# Designing a minibinder against a bacterial DUF3224 protein

A phenylalanine in a loop near the C terminus marked one edge of the site on this target, a bacterial DUF3224 domain-containing protein. Much of the remaining site was β-strand, offering backbone hydrogen bonds to a 63-residue minibinder.

Target: MTFRTKVTVLIACLGIWHGARANSASDGRESSAVGRSGERTTQMNDVHSVTEIEQSQKAVPSRKTATATITVLDSETHPYDQTVKPELLELRLNEKFSGDWEGESPVRALQVLRDDKSATMVSMQRFRGTVGGLRGTFVLQGSETVENKKIRARWSVVPGSGTDELSGLRGEGGFEGEFGKGSVGTLNYWFE

Starting binder: SYRFKFRRIENDDGDDAVLTADVEPYDPNDPDGLSEDQVEFMLEFFGIDPDEFWAELEEELAA

Co-folded model of the target and the binder:
Amino acid sequence: MTFRTKVTVLIACLGIWHGARANSASDGRESSAVGRSGERTTQMNDVHSVTEIEQSQKAVPSRKTATATITVLDSETHPYDQTVKPELLELRLNEKFSGDWEGESPVRALQVLRDDKSATMVSMQRFRGTVGGLRGTFVLQGSETVENKKIRARWSVVPGSGTDELSGLRGEGGFEGEFGKGSVGTLNYWFE
Amino acid sequence: SYRFKFRRIENDDGDDAVLTADVEPYDPNDPDGLSEDQVEFMLEFFGIDPDEFWAELEEELAA
């Protein structure tokens, strides 16, 4: 008869992010404002840039940028081919986003893990929450690399995946991070 | 060989976080188990000191 035992190791992570940089909040960037939204003189150079204005003839979707801290809430690692190297693993994660996007996101990723601890990954995840105050869901497709304990990710919004106020959402972005430190993700987005 | 799960636990006040890594000893004859190196890759990703982790695991198994 074979036992399998589950051992849980608890590691308190209090104040890890509570560094020696406590003073980023009060730089006193003082823009002395003779605050007057004076009428911007209507530019009389109406003829100057006619050609340039006409060359931007099609509507360009207004692009916005959303930035968030990404925290992994949980993760499971499931190998699916270790018969040869490099090995293949599936990662199942849940992520929390805080900042310009606020929400949670289940993730499935496929990983190639090499002996030097570099990795190549692809991922699919659904975000649920708000982006720039707009509520809904969408799907991110990602590719990620790990080298030298740094992770880099590129994302794109899967076209047609947006719901509710995020209907028609398009975007691209990613994150960079170091092992053991939080990650900051950025999405440049627009609506079609 | 092992199985690996990670979970972040917030305390009741919401400010503190406890990181847990669940490592289950795994039948060496099962091809789906993780090596120590694969477990350590994930530990390092989450900022968990592997030496500290294995020392804690050894204590719990001895209890």

All structures and binding effects described here were computed, and none was measured.

That phenylalanine, the target's Phe179, lay against Phe41 and Phe45 of the binder's first helix. The binder's first strand paired with target residues Leu73 to Thr77, and its second with Val7 to Cys13. Each candidate was built on the baseline, the best design so far.

## The strands and neighbouring side chains

The first candidate combined the changes D16Y, A17L and F46W and scored below the baseline. In the first helix, the larger Trp46 spread across target residues Val72 to Ser75 and hydrogen-bonded to Ser75. However, the binder's Phe6 lost Val72 and Asp74, and its Phe4 lost a backbone bond to Thr77, so the indole may have crowded the first strand.

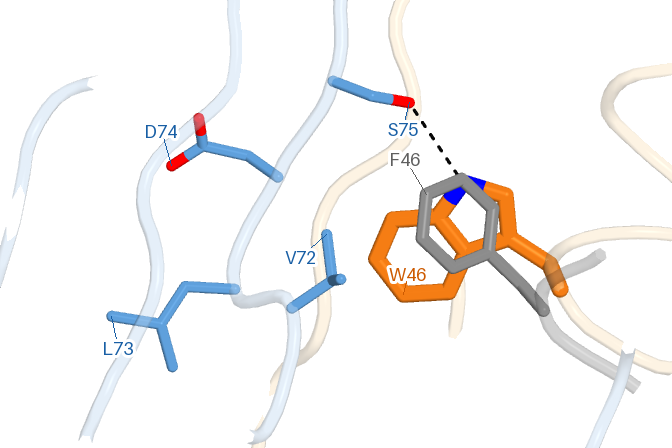
F46W beside target Val72 to Ser75, with the old side chain gray, the new one orange and target residues blue. These views use one predicted model apiece and draw its polar contacts as dashes; a bond that most other predictions lack is treated as absent in the text.

F6L with I48V was predicted to be harmful. Leu6 kept the first strand's backbone bond to the target's Ser75 but gave up the ring's contacts with Val72, Asp74 and Ser75, while Val48 still reached the target's Ile11. Reduced packing may have contributed, though neither change was tested alone.

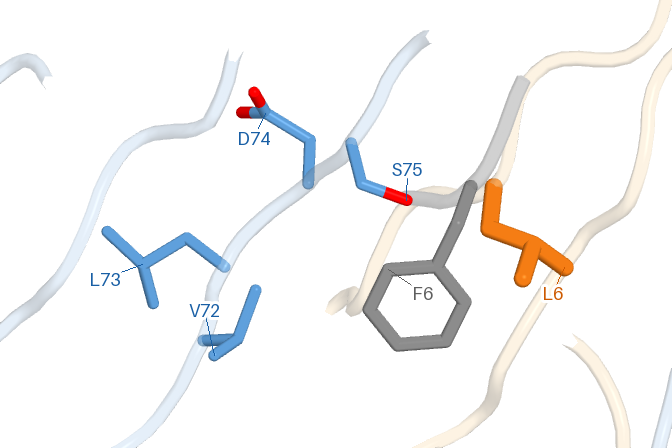
F6L beside target Val72, Leu73, Asp74 and Ser75.

R7N, A21T and D32Y together scored far below the baseline. No reliable binding arrangement emerged. The binder's Ala21 had paired with the target's Val9, whereas Arg7 and Asp32 had only grazed the target. Asparagine's weak preference for strands could have mattered, but the cause remained unclear.

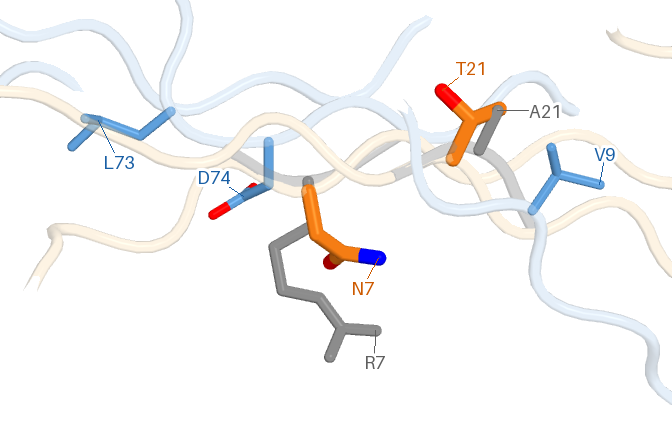
A21T and R7N laid onto the earlier pose, near target Val9, Leu73 and Asp74.

The pair F4V and P25V was predicted to be helpful and became the baseline. Proline has no amide hydrogen to donate, and valine in its place formed backbone bonds with the target's Arg4 and Thr5. This longer pairing of the second strand plausibly outweighed losses in the first, where binder residue 4 lost its bond to Thr77 and Phe6 lost its side-chain contacts.

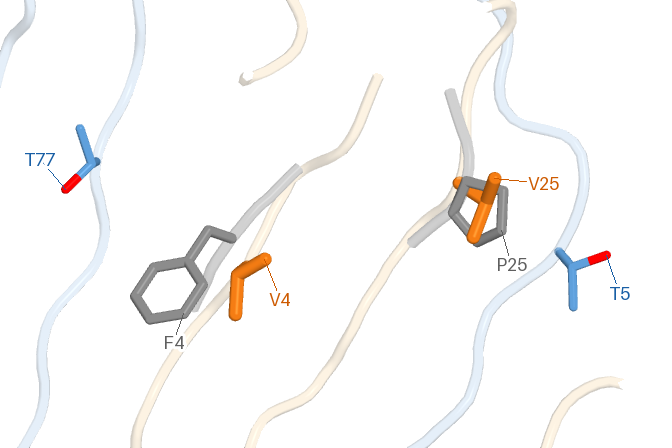
P25V and F4V with target Thr5 and Thr77.

G14D, A17P and V18I were predicted to be harmless, scoring level with the baseline, and were not kept. Binder residue 14 stayed clear of the target, and Ile18 met the target's Leu10 as valine had. Pro17 made a backbone bond to the target's Cys13, which proline can do through its carbonyl.

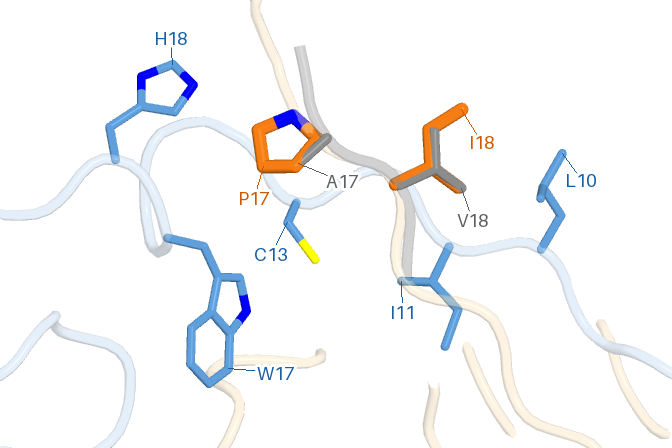
A17P and V18I near target Leu10, Ile11 and Cys13.

A candidate carrying K5N, T20Y and F45N fell below the baseline. Neutral Asn5 could not maintain the salt bridge from the binder's Lys5 to the target's Glu76. Asn45 still touched the target's Phe179 but lost Val72 and the backbone bond to Gly180. Tyr20 gained contact with the target's Thr8 and Leu10, apparently too little to compensate.

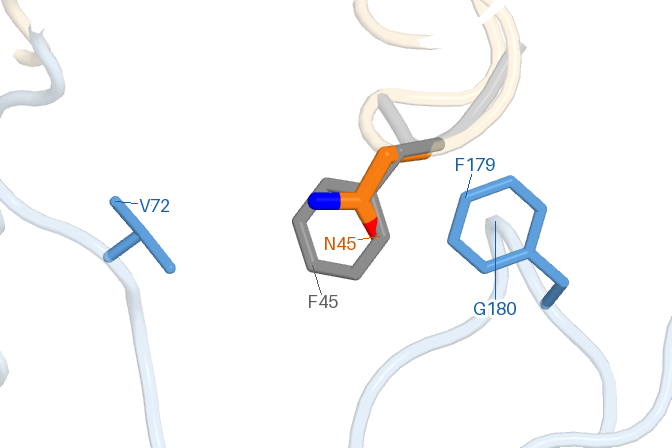
F45N beside target Val72, Phe179 and Gly180.

F6L returned, now with T20Q, and scored above the baseline, replacing it. The binder's Phe6 had already lost its packing, so leucine probably had little to forfeit and still bonded to the target's Ser75. In the second strand, the longer Gln20 lay across the target's Thr8 and Leu10, which threonine had only brushed. Elsewhere, the binder's Met42 gained contact with Glu76, although its Lys5 lost the salt bridge there.

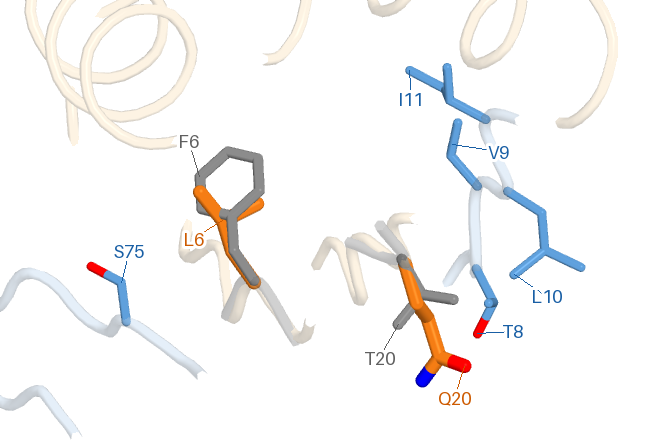
F6L and T20Q with target Thr8, Val9, Leu10, Ile11 and Ser75.

## The second strand and its flanking loops

D16N, A17P and D27E left the prediction essentially unchanged, and the baseline stayed. Binder residues 16 and 27 had little or no contact before or after. This time Pro17 lost the backbone bond to the target's Cys13, suggesting that this end of the pairing was forgiving.

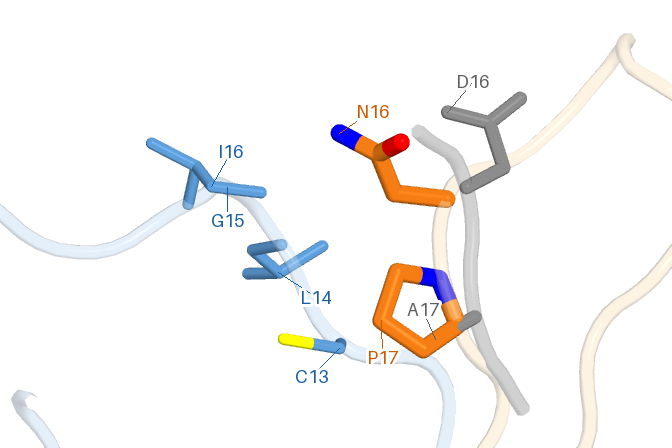
A17P and D16N near target Cys13, Leu14, Gly15 and Ile16.

The combination D15M, A17Y and G47S was predicted to be harmful. Met15 added a backbone bond to the target's Gly15, Tyr17 rested against its Cys13, and Ser47 only skimmed its Phe179 and Gly180. These local contacts did not explain the decline. More distant losses might, including the bond from the binder's Arg8 to Val72 and the salt bridge from its Glu44 to Lys149.

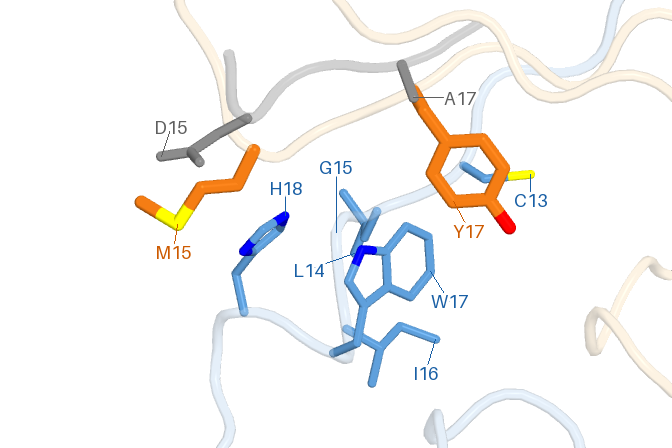
A17Y and D15M beside target residues Cys13 to His18.

D15A and E24D proved harmless in the prediction, but brought no gain and were dropped. Binder residue 15 remained out of contact. The shorter Asp24 traded contact with the target's Lys6 for a salt bridge with its Arg4, so either acid seemed to suit this basic patch.

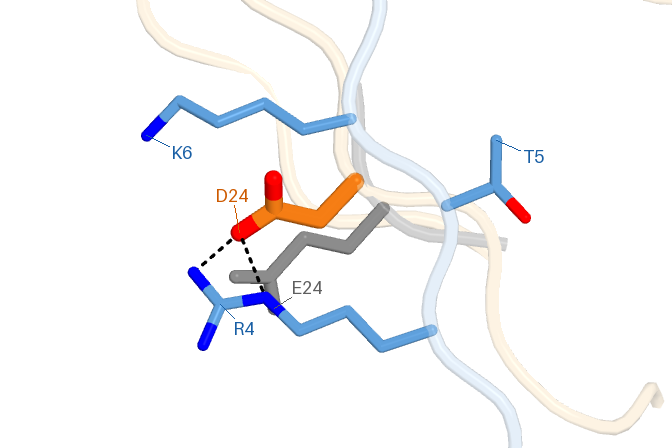
E24D beside target Arg4, Thr5 and Lys6.

With R7E and L19M, the candidate scored below the baseline. Met19 preserved leucine's backbone bond to the target's Ile11 and its contact with Cys13. Glu7, however, brought a negative charge against the target's Asp74, and the binder's Phe46 lost contact with Leu73 and Asp74. Repulsion between the acids was a possible cause.

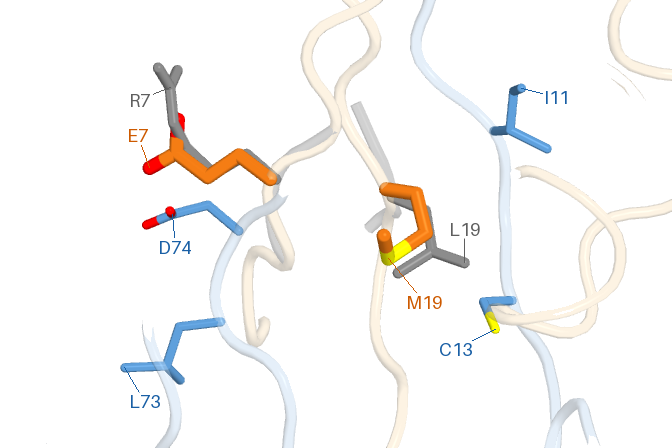
L19M and R7E with target Ile11, Cys13, Leu73 and Asp74.

## The first helix and the strand edges

Two glycine changes, Q38G and M42G, were predicted to be harmful. The binder's Gln38 had hydrogen-bonded to the target's Gln82, and its Met42 had covered Glu76 and Thr77. Removing the side chains erased these interactions, and glycine's flexibility may also have loosened the helix.

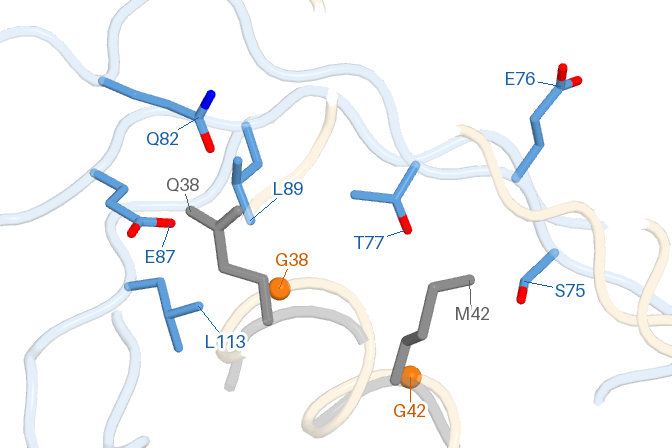
Q38G and M42G near target Glu76, Thr77, Gln82 and Glu87.

L6M with R7P scored far below the baseline. The binder could no longer be placed with confidence. Its residue 7 lay between Leu6 and Arg8, whose backbones bonded to the target's Ser75 and Leu73. A proline there probably distorted the strand, although methionine's part could not be separated.

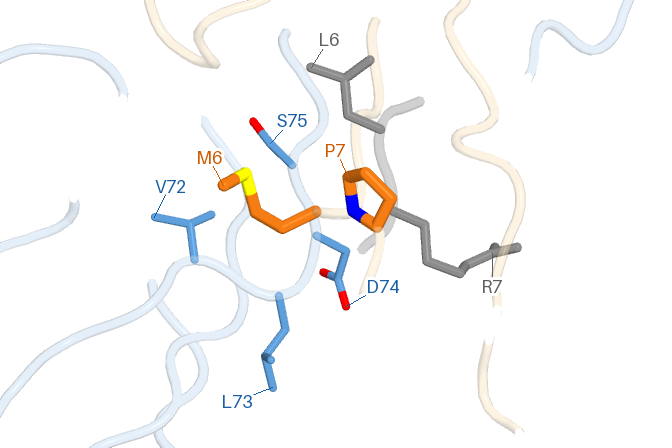
L6M and R7P laid onto the earlier pose, beside target Val72 to Ser75.

R7I, N29D and F45G scored above the baseline and were carried forward. Strand-favoring Ile7 touched the target as lightly as arginine had, and Asp29 stayed away from it. Gly45 surrendered the ring's contacts with the target's Val72, Ile151 and Phe179, along with the backbone bond to Gly180. Meanwhile, the binder's Phe41 gained Gln111 and Ala119, and its Lys5 regained the salt bridge to Glu76. A steadier strand or a resettled helix might explain the result, but no single change could be credited.

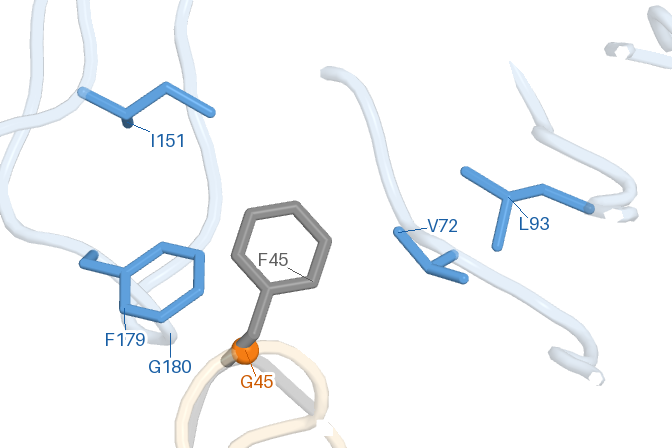
F45G among target Val72, Leu93, Ile151, Phe179 and Gly180.

V25P and F46M were predicted to be harmful. Restoring proline removed the backbone bond to the target's Thr5, and the binder's neighbouring Tyr26 lost its hold on Arg4. Met46 reached only the target's Val72, where the flat phenylalanine ring had covered Val72 to Ser75. Either loss could have contributed.

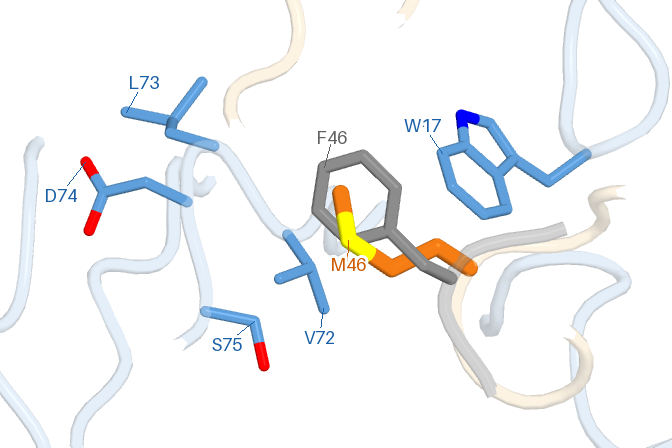
F46M with target Trp17 and Val72 to Ser75.

## The interface as a whole

The best design carried F4V, F6L, R7I, T20Q, P25V, N29D and F45G. It scored far above the starting binder, with a confidently predicted interface.

Final binder: SYRVKLIRIENDDGDDAVLQADVEVYDPDDPDGLSEDQVEFMLEGFGIDPDEFWAELEEELAA

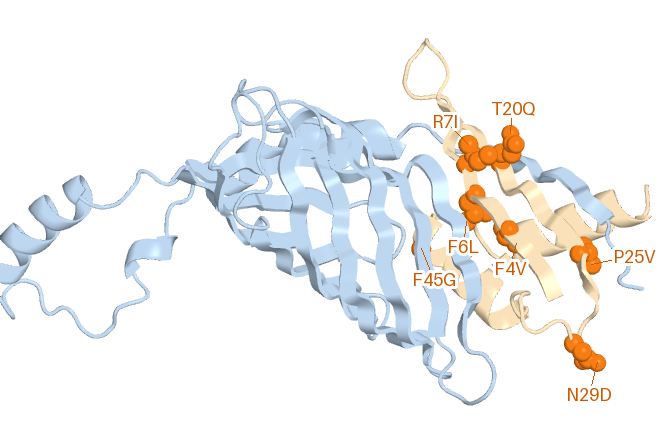
The final complex, with the target pale blue, the binder pale orange and side chains that differ from the start as orange spheres.

Overall, the predictions favored backbone pairing along both target strands: binder residues 6 and 8 with Ser75 and Leu73, and binder residues 17 to 25 with the stretch from Cys13 to Thr5. Strand-forming side chains suited binder positions 7 and 25, and glutamine at 20 reached the target's Thr8 and Leu10. The binder's Lys5 complemented Glu76, and an acid at 24 complemented Arg4.

In the first helix, the favored design kept Gln38 for the target's Gln82, Met42 for Glu76 and Thr77, Phe46 over Val72 to Ser75, and Phe41 against the patch around Leu113, Val146 and Phe179. Hydrophobic residues of the second helix covered the target's Val7 and Val9. Rings at binder positions 6 and 45 were dispensable in some combinations.

Because the changes came in groups, the warnings are tentative. The predictions argued against proline at binder positions 7 and 25, an acid facing the target's Asp74, glycine at both 38 and 42, and exchanging the binder's Phe46 for tryptophan or methionine.